The target was a YraN family protein from Bifidobacterium, and the binder was a minibinder of 81 residues.

Target sequence: MSFSSESSESSDGFRAAIRRDPNRPGADAPADGAGASTSPGTGFADPRLGRRDLGILGESLACDLLVDRGWRVIERNWRSRHGELDIIALDDDGYLVFVEVKTRRSTRFGTPAEAVTPRKQRHLRLASCEWLAEGRLGRTHHHGIRFDVMSITVSGGLPRATLLRGAF

Starting binder sequence: GIEEYRAQKRVLYAQIMNVHDRFMAEINRPIDQGDPDARARKKARLVELADQWAALDEQYEAVHAQLRALLAALGLPPEDD

In silico complex, binder last:
């Protein structure tokens, strides 16, 4: 996605990248259509991207989108013996949220499966417990814990993100 | 047989969910402001619950592996988890 000011539709793809939860009063959508701190669409069109690089860009986009919504990212890519936590954040309502990022190119099998497998769910829950047990949240208060999925689909080099709140 | 392994997995899954519920209850329990060791004790309880969970998950995976091996030996389709 390009953020050069004169281009036609590139800014719409950027702004349409995240769905708002109608039950969560949030700040108004940013008036700034040109990604203020980063250019999340940059690099997704590179034909040399492997699957690993696509995932790295997807995680970066996910973090930028969450921060733009007023979430506070606490930690990224935390590893335990039982799994890896992609993004750990406080949402704007004070919930501690573990966000799993799933990034793929648009392919012939249509919309990607949003479901995290039962095995992956168990491992993510165990990893989140290990993270919490290490005291890494510190003295920060939270109202509860939630597991979200950020599904990112790249079509024509443009990312589209959907946040599935409470996915499991 | 097959149904015995499935029953074992259901029991272990219920135990895992019980530990999960106890972990979440401990996370949400307020810190006793009058106890200078409250955070350390909360951490110790969470570590113990995480260890219990890990042990149960290991047992679940072992039973699942036995079920998959039995299905393969019988020429039946594998089960997902």
């Amino acid at each position: 996605m390009s953020f050069s000011s004169e281009s036609s539709e590139s800014s719409d793809g950027f702004r349409a990248a995240i769905r708002r939860d109608p039950n969560r009063p949030g700040a108004d959508a940013p008036a700034d259509g040109a990604g203020a701190s980063t250019s999340p669409g940059t690099g997704f069109a590179d034909p040399r991207l492997g699957r690993r690089d696509l995932g790295i860009l997807g995680e970066s986009l996910a973090c930028d989108l969450l921060v733009d919504r007023g979430w506070r990212v606490i930690e990224r890519n935390w590893r335990s013996r039982h799994g890896e936590l992609d993004i750990i954040a406080l949402d704007d309502d004070g919930y501690l949220v573990f966000v799993e990022v799933k990034t793929r190119r648009s392919t012939r099998f249509g919309t990607p499966a949003e479901a995290v497998t039962p095995r992956k769910q168990r491992h993510l829950r165990l990893a989140s417990c290990e993270w919490l047990a290490e005291g890494r949240l510190g003295r920060t208060h939270h109202h509860g814990i939630r597991f979200d999925v950020m599904s990112i689909t790249v079509s024509g080099g443009l990312p589209r993100a959907t946040l599935l709140r409470g996915a499991f | 047989g097959i149904e015995e392994y499935r029953a074992q997995k259901r029991v272990l899954y219920a135990q895992i969910m019980n530990v999960h519920d106890r972990f979440m209850a401990e996370i949400n329990r307020p810190i006793d402001q009058g106890d200078p060791d409250a955070r350390a004790r909360k951490k110790a309880r969470l570590v113990e619950l995480a260890d219990q969970w890990a042990a149960l998950d290991e047992q679940y995976e072992a039973v699942h592996a036995q079920l998959r091996a039995l299905l393969a030996a019988l020429g039946l389709p594998p089960e997902d988890d």

The structures and binding outcomes described here were all computed by models; none was measured in an experiment.

The first variant carried Leu46Met + Asp57Glu + Asp81Gln. In the starting binder, helix 2 placed Leu46 against target Ala133 and Asp57 in a salt bridge with target Arg122, while Asp81, in the C-terminal loop, formed another salt bridge with Arg122. This variant was predicted to bring no gain and no loss, so the starting design remained the current lead. Met46 reached Leu132 as well as Ala133, Glu57 kept the salt bridge, and Gln81 rested on Pro118 instead. The binder also shifted on the target. The new contacts may have offset the lost charge at position 81.

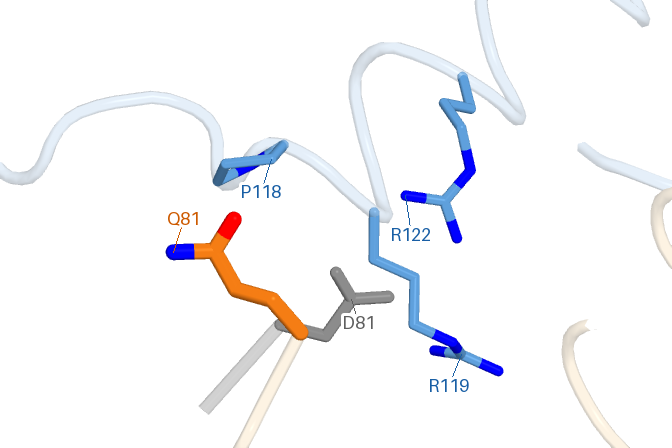
Asp81Gln, with the old side chain in gray, the new one in orange and target residues Pro118, Arg119 and Arg122 in blue. Throughout, dashed lines are the polar contacts of just the one model drawn; a bond that most other predictions lack is treated as absent in the text.

The next variant tested Asp57Glu alone, at the helix 2 position where Asp57 paired with target Arg122. Modeling suggested that, upon this substitution, the binder lost affinity for the target, and the lead stayed unchanged. No dependable placement emerged for Glu57. Since the negative charge was conserved, the contacts did not explain the loss.

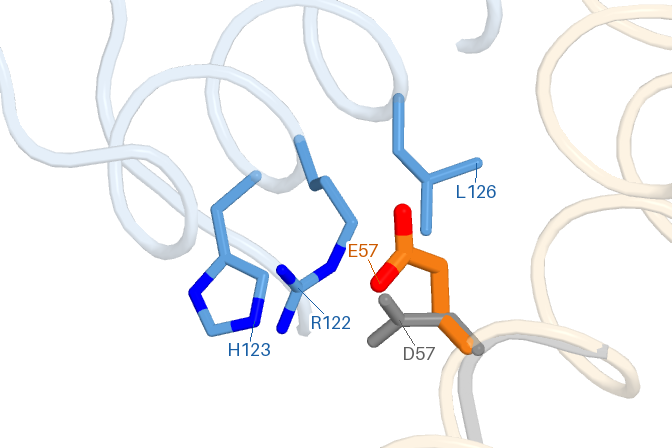
Asp57Glu laid onto the current lead's pose, with target residues Arg122, His123 and Leu126.

Lys43Leu + Leu46Val + Trp53Glu changed three helix 2 residues. Lys43 lay against target Glu134, Leu46 against Ala133, and Trp53 across Arg125, Leu126 and Cys129. Taken together, these substitutions appeared to disfavor binding in the predictions, and none was carried forward. The new contacts could not be read reliably. Replacing a large aromatic ring with a charged side chain beside Leu126 and Cys129 may have contributed, but the trio did not isolate it.

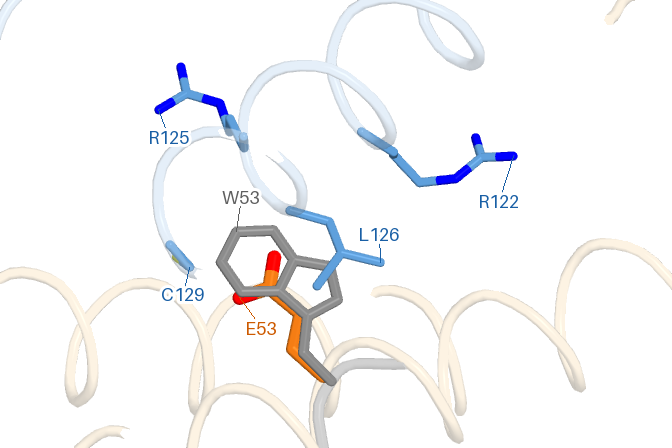
Trp53Glu laid onto the current lead's pose, with target residues Arg122, Arg125, Leu126 and Cys129.

Asp57Thr + Glu61Trp + Asp81Trp replaced three acidic residues. Asp57 and Asp81 each formed a salt bridge with target Arg122, while Glu61, also on helix 2, paired with both Arg119 and Arg122. With this trio introduced, the predicted verdict for binding was a large impairment, and the lead was retained. The model gave no trustworthy view of the replacements. A likely reason was the removal of three negative charges facing the target's arginines, though their individual shares remained unknown.

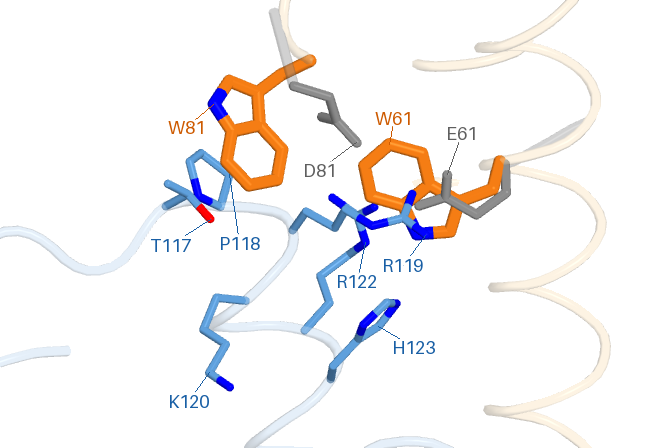
Glu61Trp and Asp81Trp laid onto the current lead's pose, near target residues Thr117, Pro118, Arg119, Lys120, Arg122 and His123.

Arg39Ile + Leu46Ala + Glu61Leu also altered helix 2. Arg39 lay against target Arg139 despite their like charges, Leu46 covered Ala133, and Glu61 paired with Arg119 and Arg122. Model output for this variant showed strongly impaired binding to the target, so all three original residues stayed. The replacements' contacts were too uncertain to interpret. Losing the acid at position 61 and shrinking the side chain at 46 were both plausible causes, but neither was tested separately.

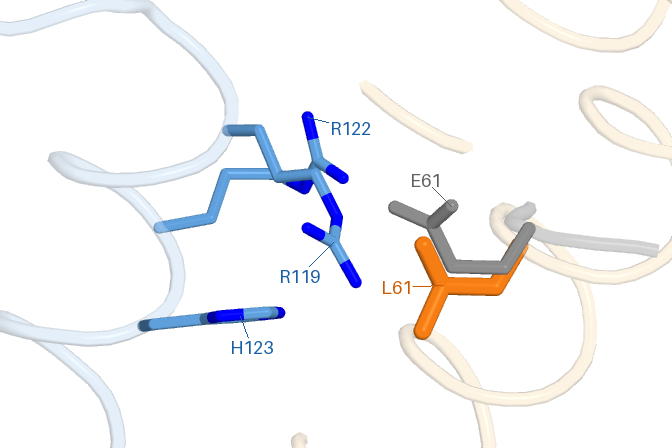
Glu61Leu beside target residues Arg119, Arg122 and His123.

Phe23Val + Tyr60Gln + Asp81Trp spanned both helices and the C-terminal loop. Phe23 on helix 1 packed against target Cys129 and Leu132, Tyr60 on helix 2 lay against Arg122, and Asp81 formed its salt bridge with Arg122. Predicted binding affinity following these substitutions turned out far lower, and the lead did not change. No reliable new interface could be described. Valine offered less nonpolar surface than phenylalanine, which may have mattered, but the three effects could not be separated.

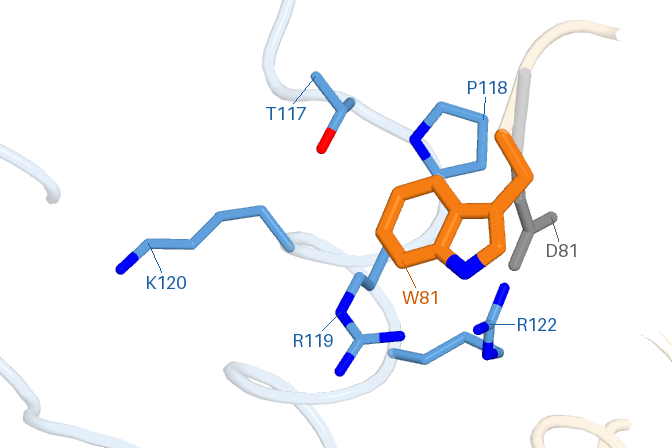
Asp81Trp laid onto the current lead's pose, near target residues Thr117, Pro118, Arg119, Lys120 and Arg122.

Ile16Arg changed a helix 1 residue that had no steady contact with the target. This variant was predicted to bind the target far worse, and Ile16 was kept. The position of Arg16 remained unclear. Target contacts did not account for the result; one possible inference was that a large, charged side chain disturbed the binder itself.

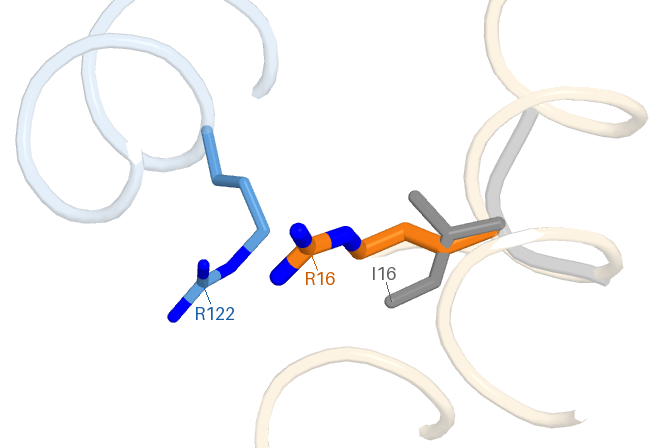
Ile16Arg laid onto the current lead's pose, with target residue Arg122.

Phe23Tyr + Leu46Pro + Glu61Lys combined one helix 1 substitution with two on helix 2. Phe23 touched target Cys129 and Leu132, Leu46 touched Ala133, and Glu61 formed salt bridges with Arg119 and Arg122. Modeling suggested that, upon these changes, the binder lost much of its affinity for the target, and the lead stood. The resulting contacts were not dependable. Proline tends to disrupt helices, and lysine would have put a positive charge near arginines; either could have contributed.

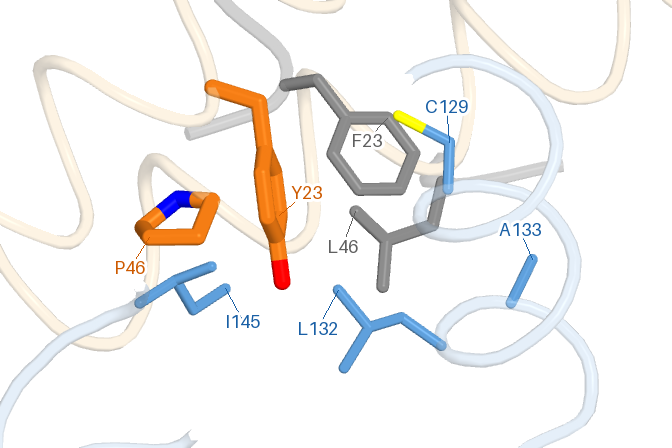
Phe23Tyr and Leu46Pro beside target residues Cys129, Leu132, Ala133 and Ile145.

Lys43Phe + Val47Leu + Asp81Tyr changed two helix 2 residues and the loop acid. Lys43 lay against target Glu134, Val47 made only marginal contact with Ala133, and Asp81 paired with Arg122. Taken together, these substitutions appeared strongly to disfavor binding in the model, so none was adopted. No firm contacts could be assigned to the new side chains. Two charged residues had become aromatic, a possible cause, but the combination left the responsible change unresolved.

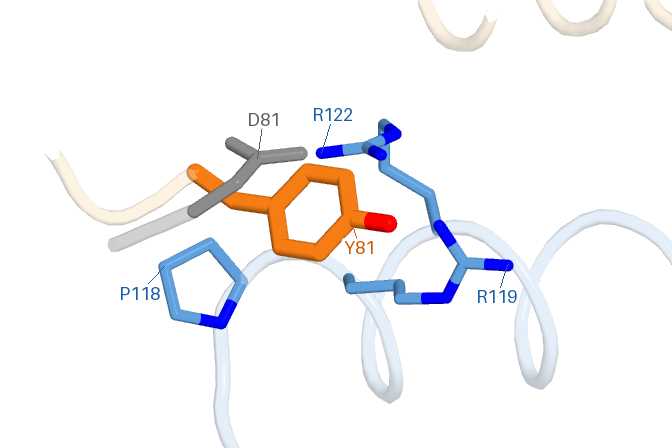
Asp81Tyr laid onto the current lead's pose, with target residues Pro118, Arg119 and Arg122.

Trp53Arg tested position 53 by itself. On helix 2, Trp53 covered target Arg125, Leu126 and Cys129. With arginine introduced there, the predicted verdict for binding was a large impairment, and tryptophan remained in the lead. The new side chain had no dependable placement. The likely reason was the loss of aromatic surface combined with a positive charge near the target's own arginines.

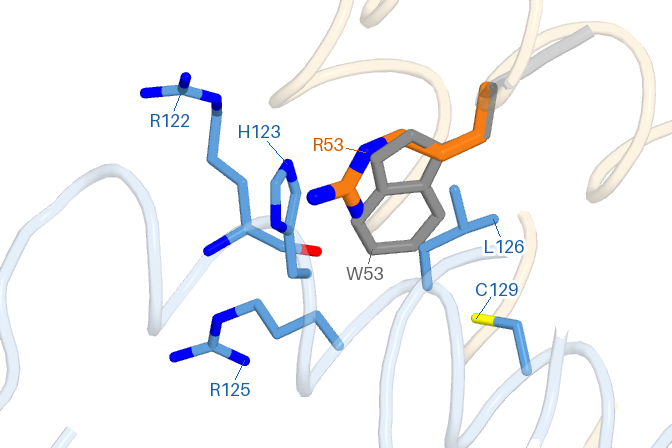
Trp53Arg laid onto the current lead's pose, near target residues Arg122, His123, Arg125, Leu126 and Cys129.

Ile27Tyr changed a helix 1 residue that packed against target Leu132. Model output for this substitution showed greatly improved binding to the target, and Tyr27 was carried forward in a new current lead. Tyr27 still covered Leu132 while also packing against His142 and hydrogen-bonding to it. The binder shifted, bringing Tyr13 onto Arg122 and giving Glu61 a hydrogen bond to His123. The probable advantage was a side chain that joined an aromatic surface to a polar group.

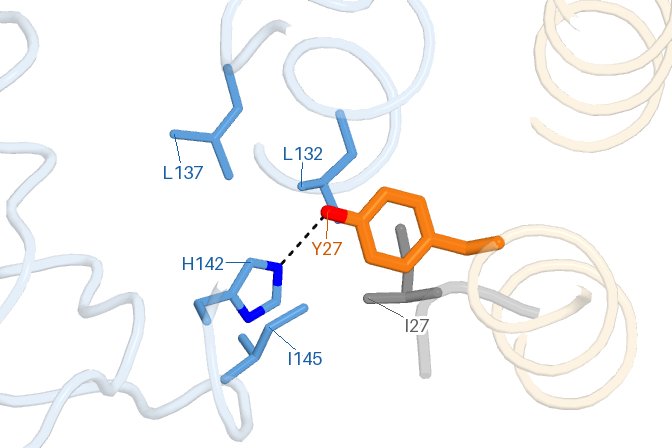
Ile27Tyr beside target residues Leu132, Leu137, His142 and Ile145.

Trp53Tyr was then tested with Tyr27 in place. Trp53 still packed against target Arg125, Leu126 and Cys129. Predicted binding affinity following this substitution turned out higher, and the lead now carried both tyrosines. The side chain of Tyr53 hydrogen-bonded to the backbone of Arg122 and kept its packing on Arg125 and Leu126, though not on Cys129. Binder His20 also came to rest on Arg125. The added polar contact plausibly outweighed the smaller aromatic surface.

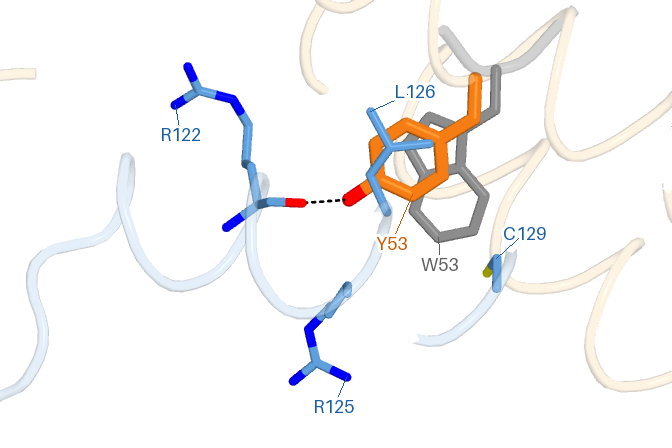
Trp53Tyr beside target residues Arg122, Arg125, Leu126 and Cys129.

Tyr27Leu + Lys43His + Tyr53Arg altered both newly introduced tyrosines. Tyr27 packed against target Leu132, His142 and Ile145 and hydrogen-bonded to His142; Lys43 lay against Glu134; and Tyr53 held its contacts with Arg122, Arg125 and Leu126. This variant was predicted to bind far worse, so both tyrosines and Lys43 were retained. The new arrangement could not be trusted in detail. Leucine could not supply tyrosine's side-chain hydrogen bond, and Arg53 again placed positive charge near arginines, but their contributions were not separated.

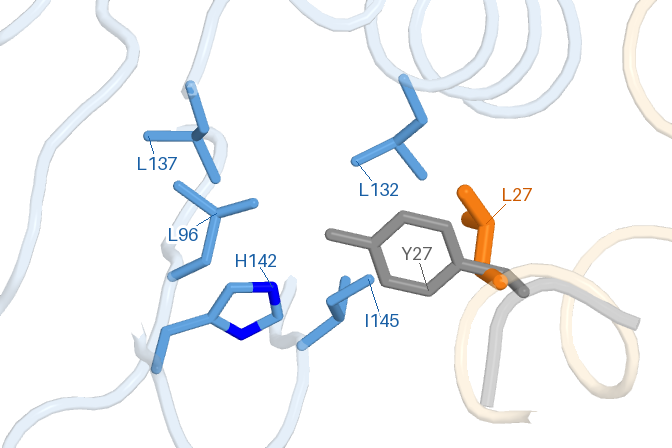
Tyr27Leu laid onto the current lead's pose, near target residues Leu96, Leu132, Leu137, His142 and Ile145.

Glu79Asp exchanged one acid for another in the C-terminal loop, where Glu79 had no steady target contact. Modeling suggested that the binder retained its affinity for the target, and Glu79 stayed in the lead. Asp79 made no steady contact either. The unchanged charge and the absence of contact fitted this result.

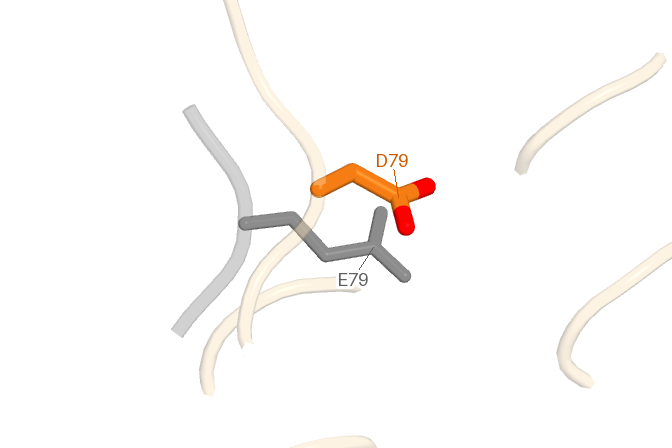
Glu79Asp, with no target residue close enough to be drawn.

His20Phe + Ala50Ile + Asp57Glu joined a helix 1 substitution to two on helix 2. His20 packed against target Arg125, Ala50 made slight contact with Leu126, Cys129 and Glu130, and Asp57 had a salt bridge with Arg122 and a hydrogen bond to His123. Taken together, these substitutions appeared to favor binding in the predictions, and all three joined the lead. Phe20 extended onto Cys129 and Phe147, Ile50 packed against Cys129 and Glu130, and Glu57 kept both polar interactions while packing on Arg122 and His123. Some contacts elsewhere were lost, including Tyr27 with Ile145. Greater nonpolar coverage was a likely reason, but credit belonged to the group.

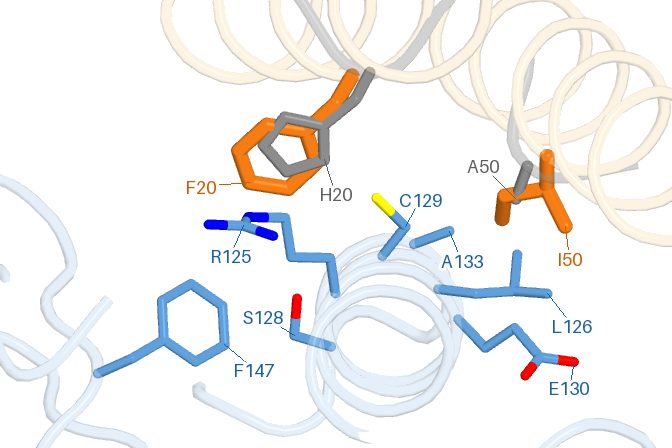
His20Phe and Ala50Ile beside target residues Arg125, Leu126, Ser128, Cys129, Glu130, Ala133 and Phe147.

Met17Gln + Ile50Phe + Glu57Tyr changed three interface positions. Met17 on helix 1 packed against target Arg125, Ile50 against Cys129 and Glu130, and Glu57 joined Arg122 by a salt bridge while contacting His123. With these substitutions introduced, the predicted verdict for binding was impairment, and the lead was kept. Gln17 lost steady contact. Phe50 touched more residues, and Tyr57 retained the His123 hydrogen bond but not the salt bridge. The binder shifted, and Tyr53 lost its hydrogen bond to the Arg122 backbone. Those polar losses may have outweighed the added aromatic packing.

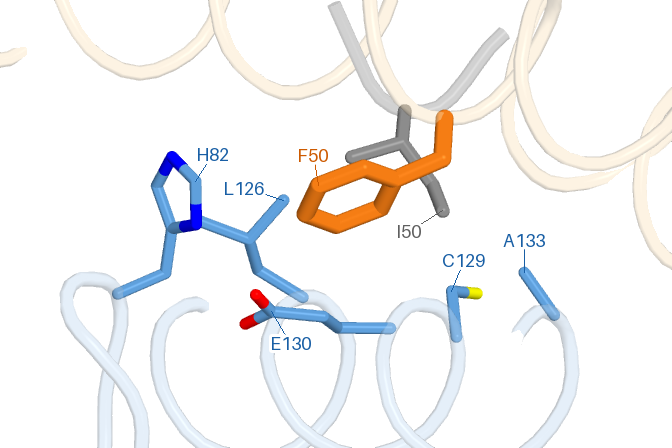
Ile50Phe beside target residues His82, Leu126, Cys129, Glu130 and Ala133.

The best design overall was therefore the lead carrying His20Phe + Ile27Tyr + Ala50Ile + Trp53Tyr + Asp57Glu, predicted to bind far better than the starting binder.

Final binder sequence: GIEEYRAQKRVLYAQIMNVFDRFMAEYNRPIDQGDPDARARKKARLVELIDQYAALEEQYEAVHAQLRALLAALGLPPEDD

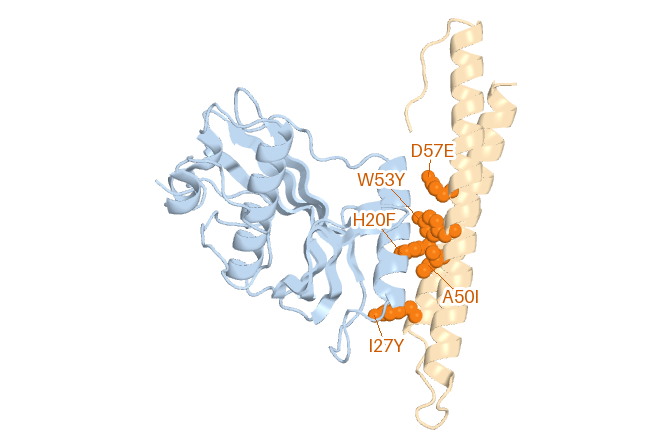
The whole final complex, with the target in pale blue, the binder in pale orange and the side chains that differ from the start as orange spheres.

The predictions favored a binder that matched two neighboring kinds of surface. Around target Cys129, Leu132 and Ala133, they favored nonpolar side chains: Phe20, Phe23, Leu46 and Ile50 in the final binder. Position 46 tolerated methionine within a neutral trio, whereas valine, alanine and proline appeared only in losing combinations. The benefit of Phe20 and Ile50 was seen only alongside Glu57.

The clearest single-position lessons came from 27 and 53. Tyrosine at 27 combined packing on Leu132 with a hydrogen bond to His142. At 53, tyrosine was predicted to do better than tryptophan, while arginine was strongly disfavored; glutamate there also appeared in a losing trio.

Near target Arg119 and Arg122, acidic side chains at 57 and 61 suited the positive charge. At 57 the choice between aspartate and glutamate depended on context: glutamate alone was unfavorable in the starting binder, yet belonged to a later winning trio. Asp81 also paired with Arg122, but glutamine there was tolerated in a neutral trio, so that salt bridge did not look indispensable.

The predictions advised against positive charge at 53 and arginine at 16, even though Ile16 lay outside the steady contacts. They also gave reason for caution about removing several acids at once or placing proline within helix 2, although those warnings came from combined substitutions.